Side-chain changes in a minibinder against an archaeal TIGR00295 family protein

A serine near the amino terminus of the target, an archaeal TIGR00295 family protein, sets a small polar side chain between a leucine and a valine in the helical surface considered here. The binder is an 83-residue miniprotein. Every structure and every effect on binding described below comes from computation, not from experiment.

Target sequence: MSIQLLRSVGCPDWVIEHSLAVKKKAMELSENLPVDRELVKTGALLHDIGRSVSSGVDHAVEGARILRDLGYPPEVVRIVERHVGAGIPPDEAETLGLPPGDYMPETLEEKIVAHADNLLNGSEEVDIDFVIEKWSRRLGKDHPSIERLKKLHAELLG

Starting binder sequence: SEALKALKAYRKKFLKAAKREGLSKEDVKEFEKAYKKAVKQEKKFSRRAIRRLRYMIELFREGGKALFMLRLFKWFLRRFLGQ

Co-folded model of the target and the binder:
């Protein structure tokens, strides 16, 4: 159902392939954790649905809007809304031109989906050192998101 | 036309689900209003829009929930017809 929905709303094949890889990684991260595994699965499969209408950082907000309009539960909508990077705090959201709000993952399910996404380069799994270097080049070594990424990784993978 | 054929197919599946679930007359009327608007504008559907509608029909090949089908149809029309 979820993959066919992505196709129906116009997600390209690379988004579908990426979403399947994120779901696989998210389920692996969920092993032996006290999470709603169906919620993680659904959130991971749908996290990039907003790429049907946006290629920018706002794809999470657009994806959340699509799912809200379709009547998905708030817990699924929040996973999608909060999945970019290691989260986007309100001051960074303002700078990025996103609607006012806090886009930091809060629940374990939200953190797992966001970080599973971080640990993939397209559809290929990468290690944390690769991700840190990639973000450092794009954002600068001192960007606050780097420390948030490290903290999220330590929380989930120790 | 291919657009009209796909619209009719989607409507058929919706009405079957609505009957099975006993969907309210108000919700059925809401769908029919959107459907009639879409039919009037069927020549504006691009090939891409028609392909999306066919994927939506396939999504519900084994049936679907009528309210979700209504919501998805309204989303589709907003996306591709500016509704």
């Amino acid at each position: 159902m979820s993959i066919q929905l992505l196709r129906s709303v116009g997600c390209p094949d690379w988004v579908i392939e990426h979403s399947l890889a994120v779901k696989k990684k998210a389920m692996e991260l969920s092993e032996n954790l006290p999470v709603d595994r169906e919620l993680v699965k659904t959130g991971a499969l749908l996290h990039d649905i907003g790429r049907s209408v946006s290629s920018g950082v706002d794809h999470a907000v657009e994806g959340a809007r699509i799912l809200r309009d379709l009547g998905y539960p708030p817990e699924v909508v929040r996973i999608v809304e909060r999945h970019v990077g290691a989260g986007i705090p309100p001051d960074e959201a303002e700078t990025l031109g996103l609607p006012p709000g806090d886009y930091m993952p809060e629940t374990l399910e939200e953190k797992i989906v966001a970080h599973a996404d971080n640990l993939l380069n397209g559809s290929e799994e990468v290690d944390i050192d690769f991700v840190i270097e990639k973000w450092s080049r794009r954002l600068g070594k001192d960007h606050p998101s780097i420390e948030r990424l490290k903290k999220l990784h330590a929380e989930l993978l120790g | 036309s291919e657009a009209l054929k796909a619209l009719k197919a989607y409507r058929k599946k919706f009405l079957k689900a609505a009957k099975r679930e006993g969907l309210s007359k108000e919700d059925v009327k809401e769908f029919e209003k959107a459907y009639k608007k879409a039919v009037k504008q069927e020549k504006k559907f691009s090939r891409r829009a028609i392909r999306r509608l066919r994927y939506m029909i396939e999504l519900f090949r084994e049936g679907g929930k009528a309210l979700f089908m209504l919501r998805l149809f309204k989303w589709f029309l907003r996306r591709f017809l500016g509704q």

The starting binder meets the target with two helices. Helix 3 lays R52, Y55 and L59 along the target stretch from Q4 to G10, which includes that serine, S8. Helix 4 sets F68, R71, L72 and W75 against a patch formed by target L5, V9, L70 and Y72, while its R78 and R79 reach target D69, S52 and V53. Each round alters the best design so far, called the incumbent, and is judged against it.

Following R52->I and G64->A in the first round, the binder is predicted to bind more tightly, and both changes are kept. In helix 3, isoleucine gives up the arginine's hydrogen bond to the backbone of target R7 but still rests on target G10. Binder position 64, in a loop, has no stable contact in either form. Elsewhere, binder R48 gains a hydrogen bond to the backbone of target G10, and binder Y55 and E62 engage target Q4. This round alone cannot divide the credit.

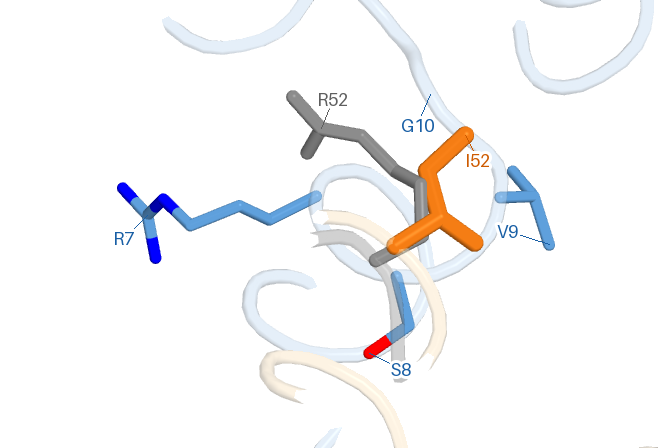
Binder change R52->I, with the old side chain in gray, the new one in orange and target R7, S8, V9 and G10 in blue. Here and below, any dashes link polar atoms that lie close in one sampled model; the discussion ignores those that don't recur across predictions.

With the reversal I52->R in place, the binder is expected to match the incumbent, so I52 stays. The arginine lies against target S8 and G10, and some packing appears elsewhere, while the hydrogen bond from binder R48 disappears. Since either residue serves at position 52, the earlier gain probably owes more to A64.

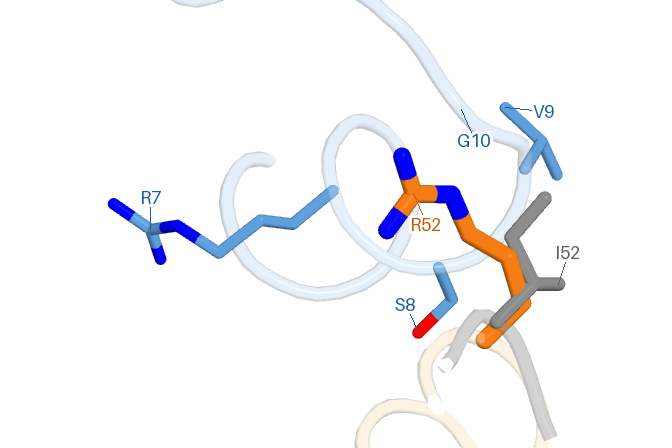
Binder change I52->R beside target R7, S8, V9 and G10.

Predicted binding after Y55->T and R71->W deteriorates sharply, and the pair is discarded. In the incumbent, binder Y55 covers target R7 and S8, and binder R71 lies on target L70 and G71. The variant cannot be placed reliably on the target. Both contact helices are altered at once, so neither change can be singled out.

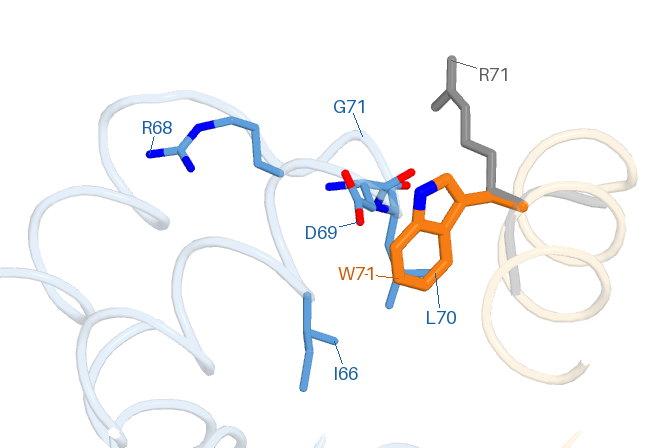
Binder change R71->W, overlaid on the earlier design's pose, with target I66, R68, D69, L70 and G71.

Following F68->L in helix 4, the model has the binder holding the target more tightly, and L68 is carried forward. The phenylalanine touches target L5, L70 and Y72, whereas the leucine keeps only L70. Binder L72 now reaches target L5, and binder I52 leaves target G10. A smaller hydrophobic residue may let the neighbouring side chains settle better against the target's leucines.

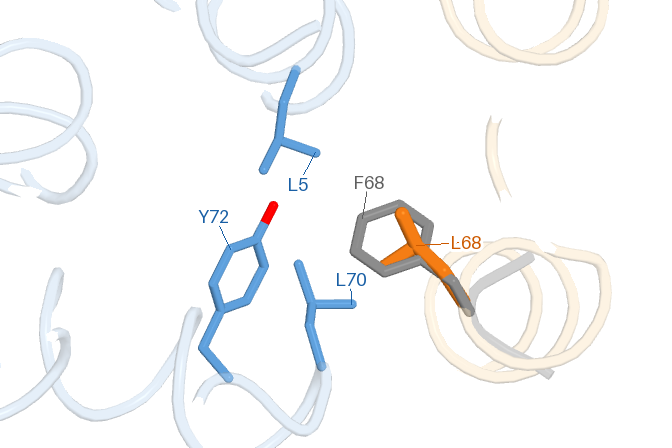
Binder change F68->L beside target L5, L70 and Y72.

With Y55->S and M56->I in helix 3, the binder is predicted to underperform the incumbent by a wide margin, and neither is kept. The serine preserves the backbone hydrogen bonds to target Q4 and S8 and adds a bond to S8, but no longer covers target R7. The isoleucine still touches S8 but lacks the methionine's backbone hydrogen bond to it. Binder E58 and E62 also lose contacts with target Q4 and M1, respectively. Loss of the ring, a branched residue in the helix, or both could be responsible.

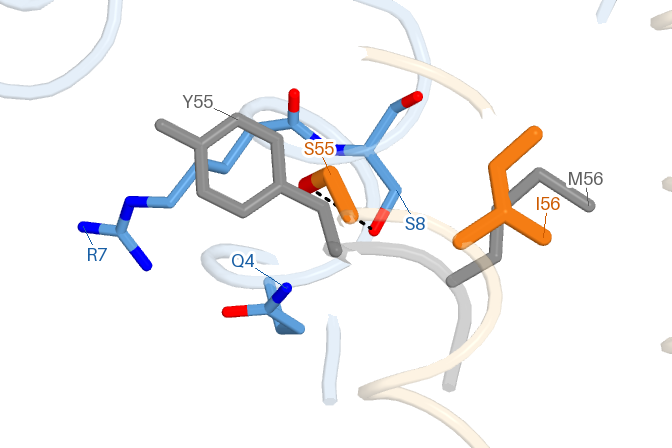
Binder changes Y55->S and M56->I beside target Q4, R7 and S8.

Computed binding after R78->L improves, making this variant the incumbent. The helix 4 arginine forms a salt bridge with target D69, while the leucine has no lasting contact, so the contacts do not explain the gain. Relief of repulsion is one possibility, since binder R78 lies near target R65 in the starting model.

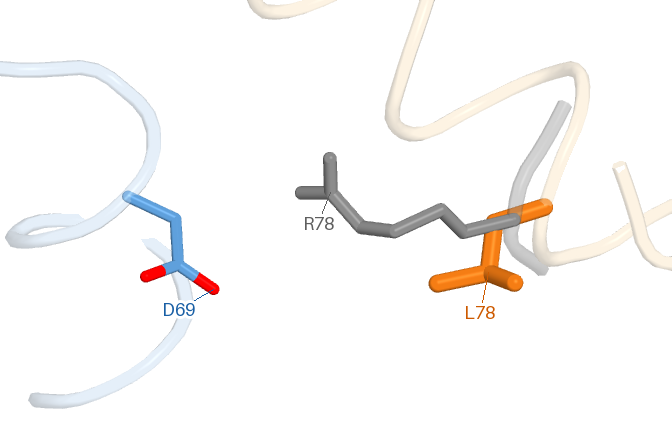
Binder change R78->L beside target D69.

Following R71->E, the binder is expected to bind far less tightly, and R71 is retained. This helix 4 arginine lies against target L70 and hydrogen-bonds to its backbone; the variant has no dependable bound arrangement. Glutamate cannot donate such a bond and would bring negative charge near target D69, either of which may account for the loss.

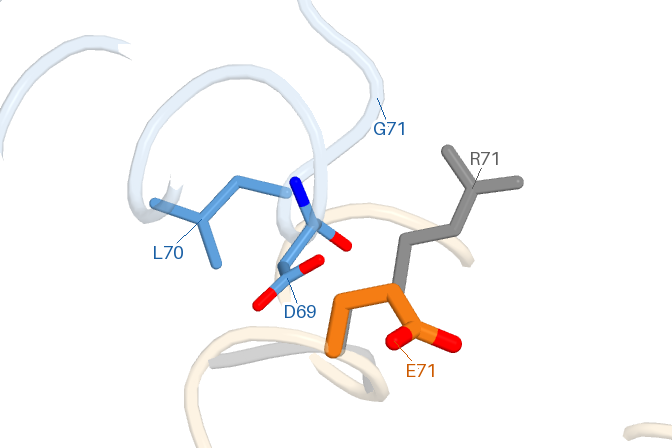
Binder change R71->E, overlaid on the earlier design's pose, with target D69, L70 and G71.

With A64->G in place, the binder falls far below the incumbent in predicted binding, so alanine stays. It only grazes target M1, yet its removal costs the backbone hydrogen bonds of binder Y55 to target Q4 and binder M56 to target S8, along with the contact of binder E58 with Q4. The more flexible glycine probably loosens the loop that positions helix 3, which agrees with the first two rounds.

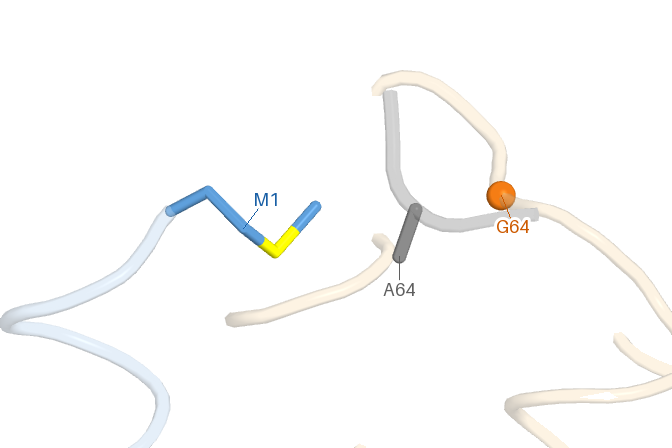
Binder change A64->G beside target M1.

Modelled binding after L59->Q deteriorates greatly, and the change is dropped. The helix 3 leucine nestles against target Q4 and L5, and with glutamine no convincing complex emerges. The two side chains are similar in size, which suggests that the difficulty is burying a polar amide against the target's leucine.

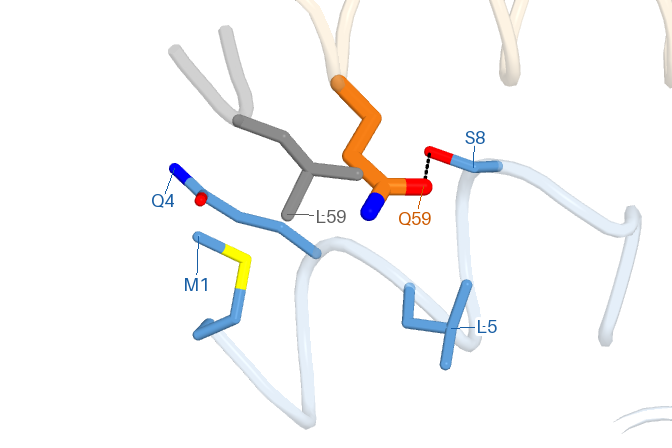
Binder change L59->Q beside target M1, Q4, L5 and S8.

Following R79->T, the binder is predicted to bind less tightly, and the incumbent stands. From helix 4, the arginine hydrogen-bonds to the backbones of target V9 and S52, joining two separate parts of the target chain. Threonine makes no persistent contact, presumably because it is too short to reach them.

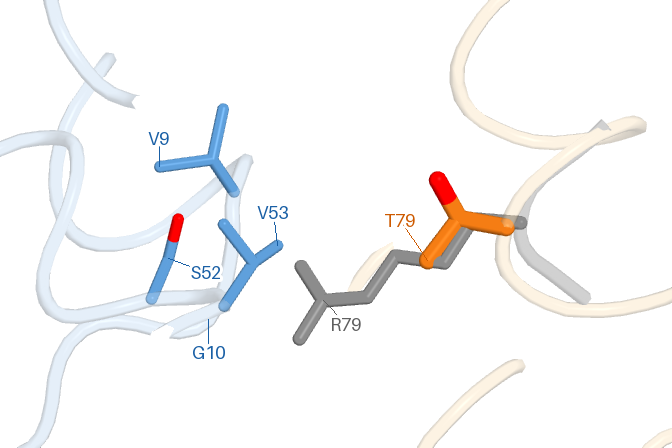
Binder change R79->T beside target V9, G10, S52 and V53.

With E58->T and G63->W in place, the binder is computed to underperform the incumbent severely, and both are set aside. Beforehand, binder E58 in helix 3 leans on target Q4, while binder G63 in the loop has no regular partner on the target. The variant's placement is uncertain. Threonine may weaken the helix, or tryptophan may distort a turn suited to glycine, but the round does not separate these explanations.

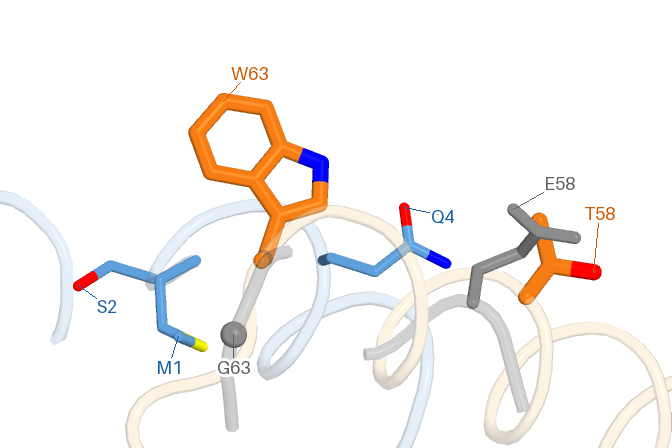
Binder changes E58->T and G63->W, overlaid on the earlier design's pose, with target M1, S2 and Q4.

Predicted binding after K65->P improves, and the proline joins the incumbent. The loop lysine has no stable contact, and the proline merely brushes target M1, which seems too little to explain the gain. Because proline restricts the backbone, it may hold the loop between the two contact helices in a suitable shape.

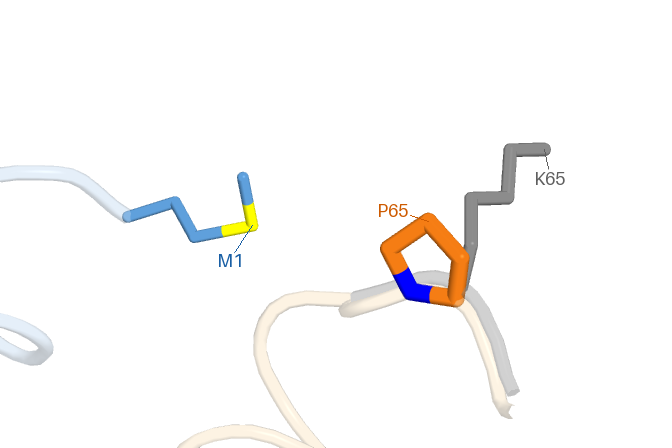
Binder change K65->P beside target M1.

Following Y55->N, the binder is expected to hold the target less tightly, so tyrosine remains. Asparagine keeps the backbone hydrogen bonds to target Q4 and S8 and the contact with target R7, but no longer packs against S8. The serine tried earlier keeps S8 and loses R7, so the advantage of tyrosine appears to be a ring broad enough to cover both.

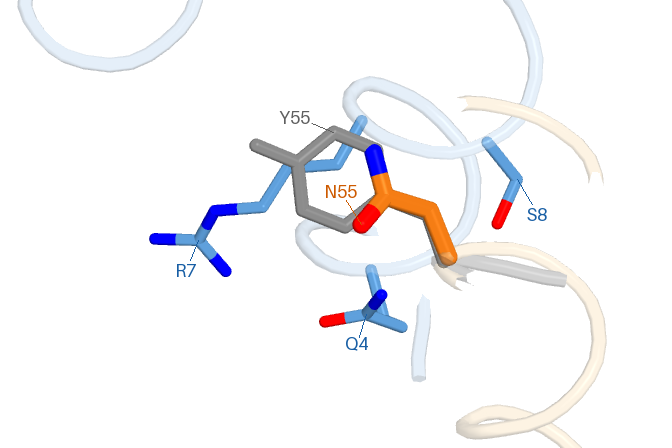
Binder change Y55->N beside target Q4, R7 and S8.

With A38->G in place, the binder roughly matches the incumbent in the prediction, and the change is not adopted. The position lies in helix 2, where neither residue engages the target, and any cost to the helix is apparently too small to register.

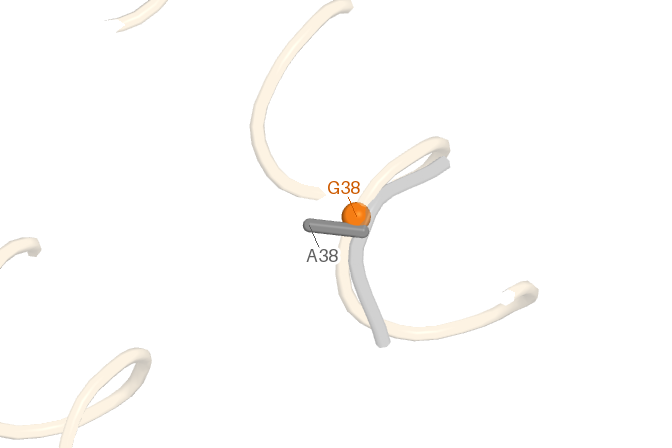
Binder change A38->G, with no target residue close enough to be drawn.

Computed binding after E58->D remains comparable, and E58 is kept. The shorter aspartate in helix 3 only skims target Q4, and binder L68 shifts from target L70 to target Y72. Close packing at binder position 58 therefore seems dispensable, at least while the residue stays acidic.

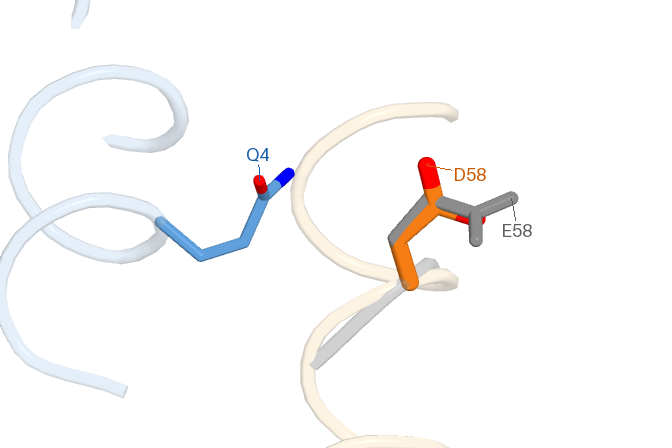
Binder change E58->D beside target Q4.

The best design overall is the incumbent established by K65->P, which also carries R52->I, G64->A, F68->L and R78->L. It is predicted to bind far better than the starting binder, and its interface is modelled with confidence.

Final binder sequence: SEALKALKAYRKKFLKAAKREGLSKEDVKEFEKAYKKAVKQEKKFSRRAIRILRYMIELFREGAPALLMLRLFKWFLLRFLGQ

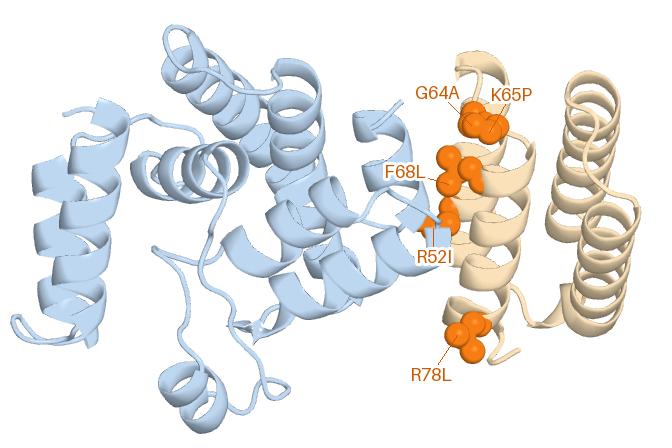
The whole final complex, with the target in pale blue, the binder in pale orange and the side chains that differ from the start as orange spheres.

Against this target, the predictions favor a binder whose helix 3 offers a broad aromatic residue at 55, over target R7 and S8, and a hydrophobic one at 59, against target Q4 and L5. On helix 4 they favor leucine over phenylalanine at 68, leucine over arginine at 78, and long hydrogen-bond donors at 71 and 79, where arginines reach the target backbone at L70, V9 and S52. Binder R48, M56, E62, L72 and W75 also contribute contacts, though none is tested alone. The connecting loop does best with the less flexible alanine at 64 and proline at 65, although both hardly meet the target.

There is latitude for arginine at binder position 52, aspartate at 58 and glycine at 38. The predictions argue against small polar residues at 55, a polar amide at 59, glycine at 64, negative charge at 71 and a short side chain at 79.